The site on this target, a thiamine pyrophosphate (TPP) enzyme TPP-binding domain-containing protein, poses a twofold chemical problem. An exposed β-strand needs backbone hydrogen-bond partners, while the neighboring helix mixes nonpolar side chains with acidic ones. All structures are computed, and each change in binding reflects a model's assessment of that variant's interface rather than a measurement.

Target sequence: MFERNDDVLYICYDNEAYMNTGVQRSSATPPAARTATTPAAGPHPGNPSGTGKNLPLIAMAHHIPYVATASVANPHDLEAKVEKAMGIHGARYIHIHVPCPLGWGSRPSDTVKIARLAVESGLFPLFEAEYGEIVSSSPIRRKVPVEEYLKLQRRFSHLFGEQPDIATIAMIQRIADNNIAKFSLERK

Starting binder, 67 residues: EEFEELKKAIESLEDEEKEFFKELIKLIIRFSKNSDDDDDDTFVVIQFPDDEVFAFNPKEAALDDLN

Modelled complex:
Amino acid sequence: MFERNDDVLYICYDNEAYMNTGVQRSSATPPAARTATTPAAGPHPGNPSGTGKNLPLIAMAHHIPYVATASVANPHDLEAKVEKAMGIHGARYIHIHVPCPLGWGSRPSDTVKIARLAVESGLFPLFEAEYGEIVSSSPIRRKVPVEEYLKLQRRFSHLFGEQPDIATIAMIQRIADNNIAKFSLERK
Amino acid sequence: EEFEELKKAIESLEDEEKEFFKELIKLIIRFSKNSDDDDDDTFVVIQFPDDEVFAFNPKEAALDDLN
Repeated sequence: MFERNDDVLYICYDNEAYMNTGVQRSSATPPAARTATTPAAGPHPGNPSGTGKNLPLIAMAHHIPYVATASVANPHDLEAKVEKAMGIHGARYIHIHVPCPLGWGSRPSDTVKIARLAVESGLFPLFEAEYGEIVSSSPIRRKVPVEEYLKLQRRFSHLFGEQPDIATIAMIQRIADNNIAKFSLERK
Repeated sequence: EEFEELKKAIESLEDEEKEFFKELIKLIIRFSKNSDDDDDDTFVVIQFPDDEVFAFNPKEAALDDLN
């Protein structure tokens, strides 16, 4: 698809239920490798996406005219990115992070809050790229710990309780911090 | 056609997710129809979370069908 640079706007709605390449089980996931870990760190250390795939970065590698990430928590930012993409010819890709209350085990009323926490923790960077080069990113105004994001979702409940999995939580925090550095998300 | 299948897929979603997708699709259609670029034959491809993929031409889609 992207190799031909066709006049297409590709929108990926990523609720982390099915990972790219199709190796996911449907609703049955290993406790340590929940599908909810992409693009954030999964239970498998050493991979920022947790699945070995980062679709926005793969799209950028094809040097298409426009790649953006977006969140339901930032609707004006999303609208601007859609408008920009619609004004560009060639292949354009927008990756939208969308919480899934059923799949994530979260309250539907928390949907926007959870999406905001993914951005504010650094687990889901908001950025734009043109022809494979990052040209903008949205700085995080107030960084929050990854625990704030994780706690609201039953898919991560195994990390908390009387014997919290501190090592896994610290690894997830390192992935968020690496994203913040990589995409220059800190305010100065 | 595929736009009708997209509408069915959206209606099967949870309420907040459904409303988000409807507003997004309406936004895409409005930007497409307000374009002055006659050569803009953008084809929109949407990949849903279950890896279902829907394709449509936003200039041919009707906003009324989304509420």

The binder pairs its first strand (residues 43–48) with target D7–Y13. Its second helix lies across that strand and the target helix spanning L78–G87.

The first step combines Q47F and P49S. Binder Q47 hydrogen-bonds to target Y10 and packs against it, while P49 rests on target Y13 and N15. Predicted affinity is essentially unaltered, and neither substitution is kept. F47 retains the backbone pairing and contacts target Y10 and C12, whereas S49 only grazes the target. Added packing may offset the lost side-chain hydrogen bond.

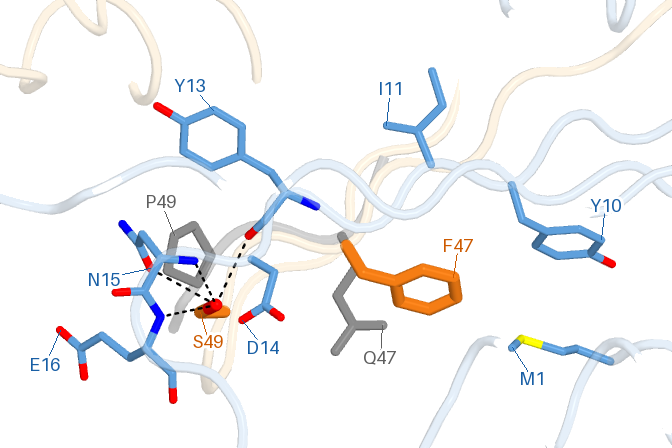
Q47F and P49S near target Y10, Y13 and N15, with old side chains in gray, new ones in orange and target residues in blue. Here and below, any dashes link polar atoms that lie close in one sampled model; a bond that most other predictions lack is treated as absent in the text.

Next come I10M and V45I. Binder I10 has no stable target contact, and V45 packs against target V8 and Y10 while pairing with the backbone of L9 and I11. In predicted binding, this is neither a gain nor a loss, so the starting design stands. M10 stays off the target and I45 reproduces the valine's contacts, as befits another β-branched, strand-favoring residue.

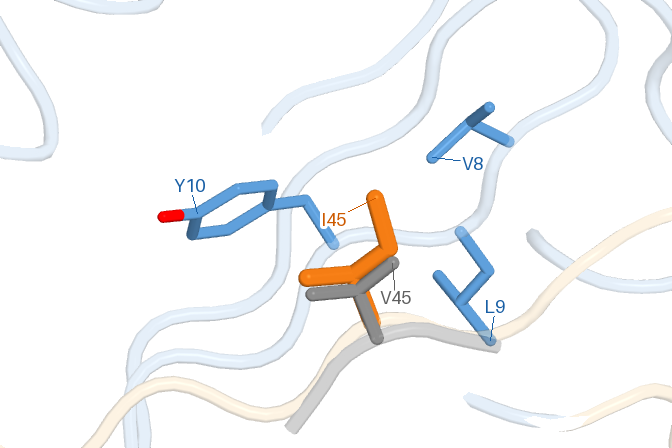
V45I beside target V8, L9 and Y10.

F31Y and F43R follow. Binder F31 lies against target V82, E83 and M86, and F43 pairs through its backbone with target D7 and L9. Introducing both is predicted to raise binding, and the variant becomes the running best. Y31 contacts target E83, M86 and G87, while R43 preserves the pairing. A hydroxyl may suit this partly polar patch, and arginine may complement target D7, although no salt bridge appears and neither effect is isolated.

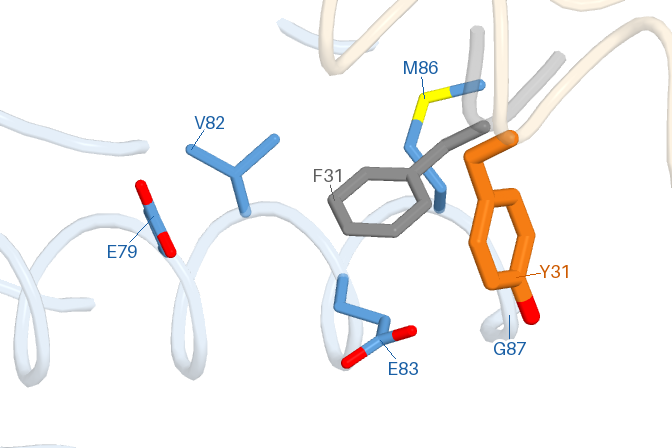
F31Y beside target V82, E83, M86 and G87.

P49S returns with D50T, in the loop after the binder's first strand. P49 contacts target Y13 and N15, and D50 brushes target N20. Carrying these, the design is probably a stronger binder than the running best, which it replaces. S49 keeps the contact with target Y13, which binder F20 now also reaches, while T50 makes no lasting contact. Removing a proline and a charge may let the loop settle, but the contacts offer little explanation.

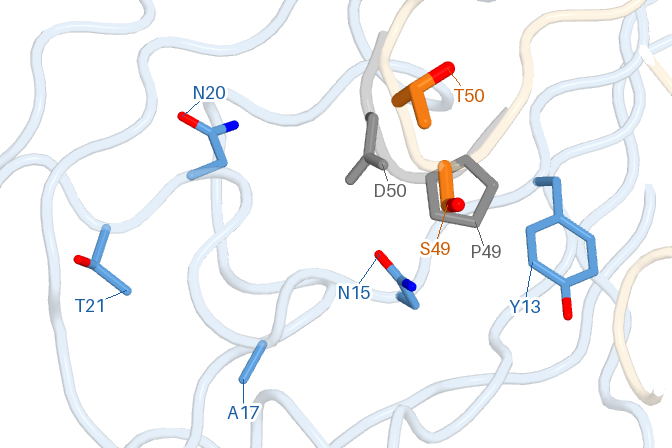
P49S and D50T near target Y13, N15 and N20.

The next step pairs I28L with Q47F. Binder I28 sits on target V82 and M86, and Q47 engages target Y10 and C12. The pair is likely a setback and is dropped. The binder shifts, with L28 moving to target I11 and F47 leaving Y10 for I11, C12 and Y93. Binder L24 also loses target I11 and V82, suggesting that the helix is less well seated.

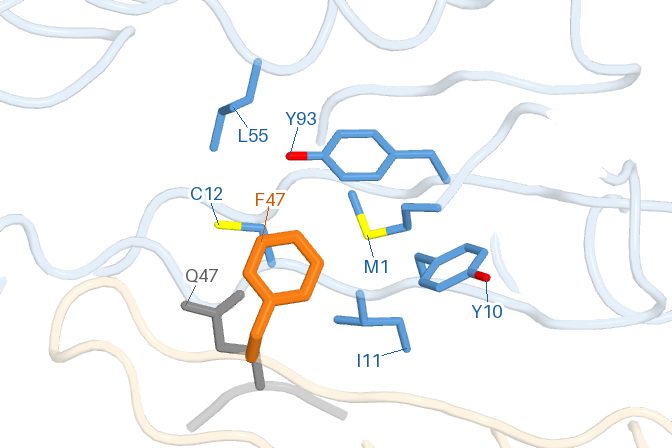
Q47F near target Y10, I11, C12 and Y93.

L27M and V45R replace a leucine that contacts target E79 and V82 and the valine over target V8 and Y10. For this variant, the modelled interface binds far worse. Both new residues keep their predecessors' partners, yet the binder moves, separating its L24 from target I11 and V82 and its E17 from target Y13. The displacement may explain the loss, but cannot be assigned to either substitution.

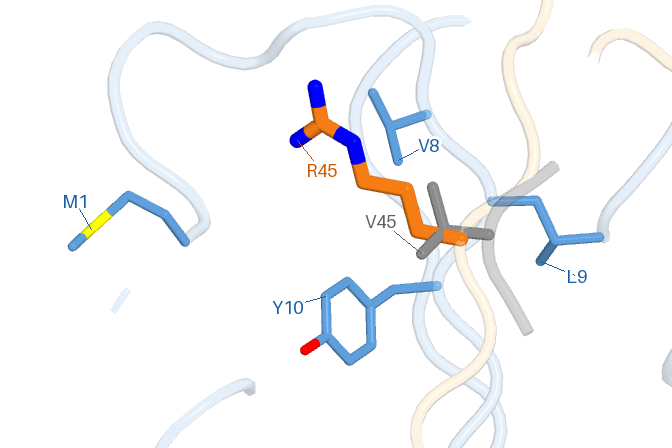
V45R beside target V8, L9 and Y10.

E16Q and V45L are tried next. Binder E16 lies at the margin of target T111, and V45 again covers target V8 and Y10. Predicted affinity is compromised. Q16 hydrogen-bonds to target T111 and the P108 backbone, and L45 additionally reaches target M1. These peripheral gains apparently fail to compensate as binder E17, L24 and Q47 lose target Y13, I11 and C12, respectively.

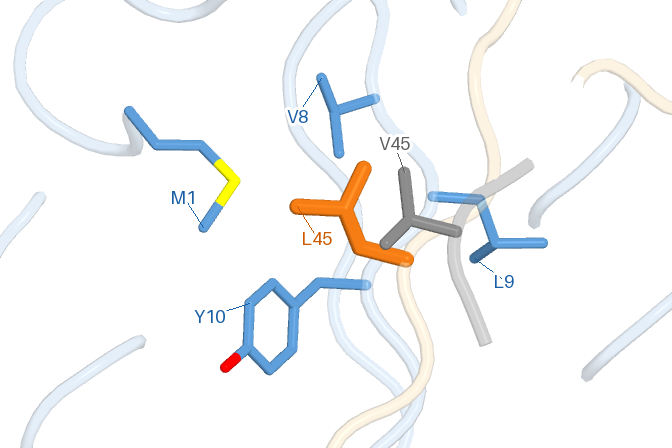
V45L beside target M1, V8, L9 and Y10.

E14I and I28F alter a binder loop residue with no persistent contact and the isoleucine on target V82 and M86. In predicted binding, this is a large step backward from the running best. I14 finds target P101, while F28 contacts target L9, I11 and V82 but not M86. The ring may crowd its neighbor L24, which trades target I11 and V82 for L78 and I96.

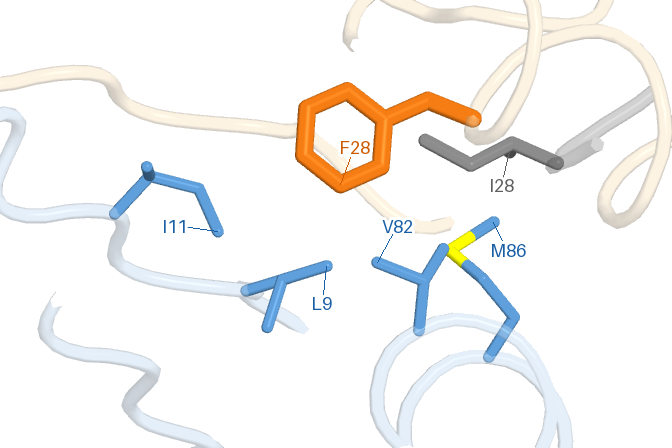
F28 of the I28F substitution among target L9, I11, V82 and M86.

E16R is then combined with T42K. Binder E16 grazes target T111, whereas T42 both hydrogen-bonds to and packs against target R92. Introducing the pair is expected to lower binding sharply. R16 rests on target T111, and K42 reaches target D7 and the M86 backbone as the binder shifts. The hydrogen bond to target R92 gives way to two nearby positive charges, a plausible source of repulsion.

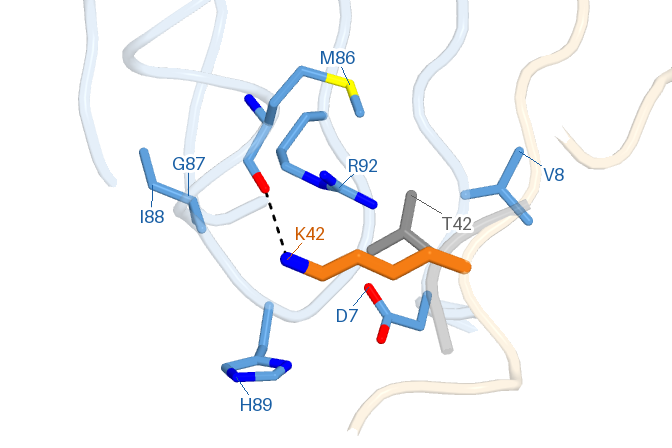
T42K near target D7, M86 and R92.

The following step makes L24F and D51N. Binder L24 fits against target I11 and V82, and D51 has no regular partner. With these substitutions, the design is probably a much weaker binder than the running best. F24 adds target L78 and I96 and N51 remains uninvolved, but binder Q47 loses target C12 and S49 loses target Y13. The bulkier ring may disturb the neighboring strand despite its broader packing.

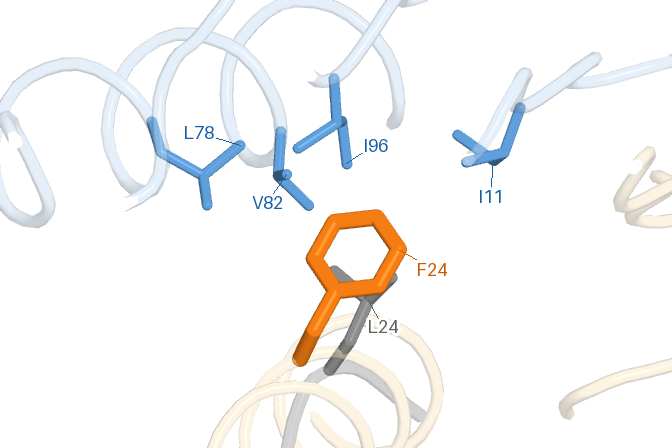
L24F among target I11, L78, V82 and I96.

V45F and Q47F replace the two binder strand residues that contact target Y10, with V45 also touching V8 and Q47 touching C12. This is likely a major setback. Backbone pairing persists and F47 reaches target M1, but the side-chain hydrogen bond to Y10 disappears, and binder L24 loses target I11 and V82. Two adjacent rings may be difficult to accommodate around the tyrosine.

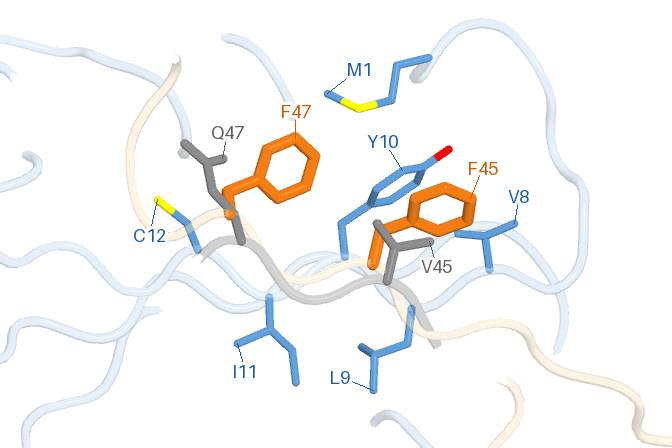
V45F and Q47F near target V8, Y10 and C12.

V45R is now paired with D51G. Binder V45 packs against target V8 and Y10, while D51, in the second strand, has no stable contact. The resulting interface is predicted to bind better, giving a new running best. R45 keeps the valine's contacts, presumably through its aliphatic stem, and G51 lightly touches target Y18. Glycine may ease the nearby turn, though the contacts do not explain the gain. The earlier loss with V45R evidently depends on context, possibly on L27M.

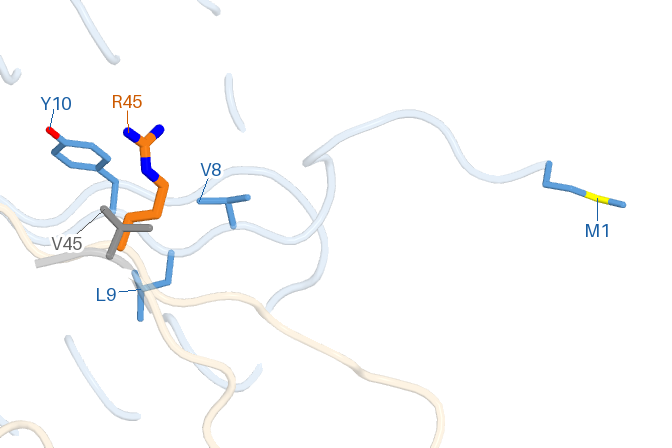
V45R alongside target V8, L9 and Y10.

E17Y and G51R come next. Binder E17 lies against target Y13, and G51 skims target Y18. Predicted affinity is severely compromised. Y17 moves to target V72, V98, P99 and T111 and hydrogen-bonds to the P99 backbone, while R51 only brushes target R25. The binder shifts, with F20 losing target I96 and L24 losing target I11. The tyrosine may draw the helix out of position, although losing the glycine could also matter.

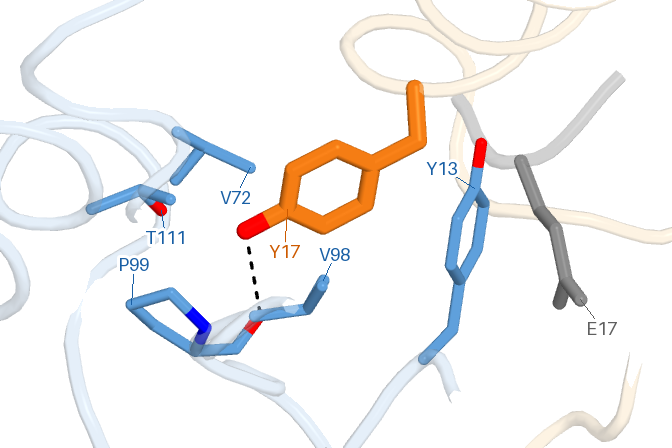
E17Y near target Y13, V72, V98, P99 and T111.

L27M and Q47F are then tested together. Binder L27 now spans target E79, V82 and E83, and Q47 retains its hydrogen bond to target Y10. In predicted binding, the pair is a step backward. M27 misses target E83, and F47 packs against target M1 and Y10 without that bond. The binder moves and its L24 and I28 both leave target V82, which suggests looser helix packing.

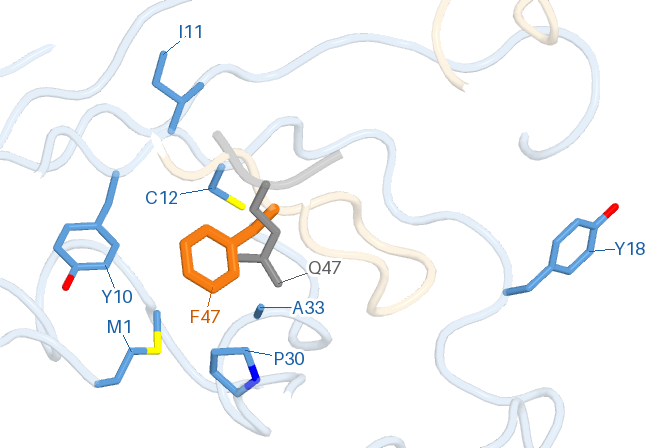
Q47F near target M1, Y10 and C12.

F20N and Q47W replace a ring that covers target Y13, L78 and I96 and the glutamine that engages target Y10 and C12. Introducing them is predicted to lower binding greatly. In the shifted complex, N20 scarcely reaches target Y13, and W47 keeps the backbone pairing and target C12 but loses Y10. Uncovering nonpolar surface and removing a hydrogen bond probably both contribute.

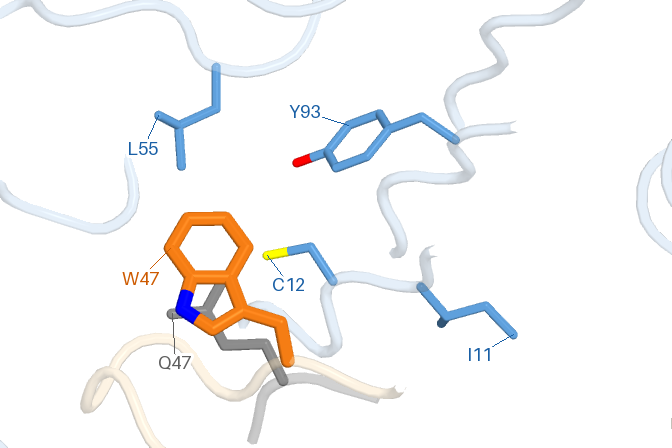
Q47W near target I11, C12, L55 and Y93, with the old binder superimposed on the new pose.

The best design overall carries F31Y, F43R, V45R, P49S, D50T and D51G. It is predicted to bind far better than the starting design, with a confidently modelled interface.

Final binder: EEFEELKKAIESLEDEEKEFFKELIKLIIRYSKNSDDDDDDTRVRIQFSTGEVFAFNPKEAALDDLN

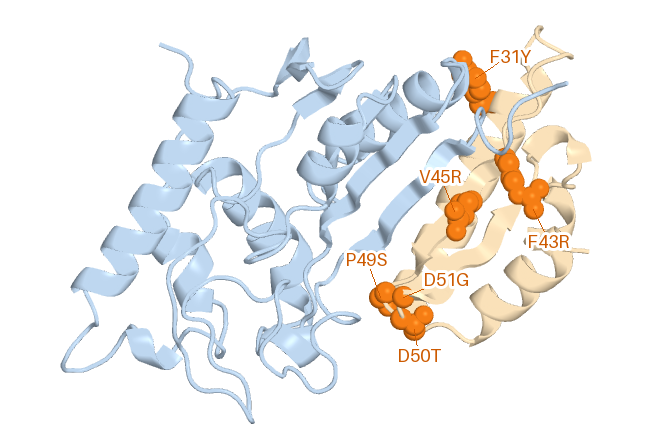
The final complex, with the target in pale blue, the binder in pale orange and side chains that differ from the start as orange spheres.

For this target, the predictions favor a binder strand whose positions 43, 45 and 47 pair with target D7, L9, I11 and Y13. Glutamine at 47 adds a hydrogen bond to target Y10, and no variant with an aromatic residue there improves. Position 45 needs to pack against target V8 and Y10, which valine, isoleucine and, in the right context, arginine can do. On the binder helix, the preferred set is an aromatic F20 over target Y13, L78 and I96, aliphatic L24, L27 and I28 around target V82, and Y31 beside target E83 and M86. The binder's loops do best with a neutral hydrogen-bonding T42 at target R92 and small, uncharged residues at 49–51.

Because substitutions come in pairs, individual preferences remain inferences. The predictions argue against larger rings at binder positions 17, 24 and 28, methionine at 27, a small polar residue at 20 and positive charge beside target R92. Above all, they favor keeping binder L24 seated on target I11 and V82: every variant predicted to bind more weakly replaces that leucine or disrupts this packing, whatever contacts it gains elsewhere.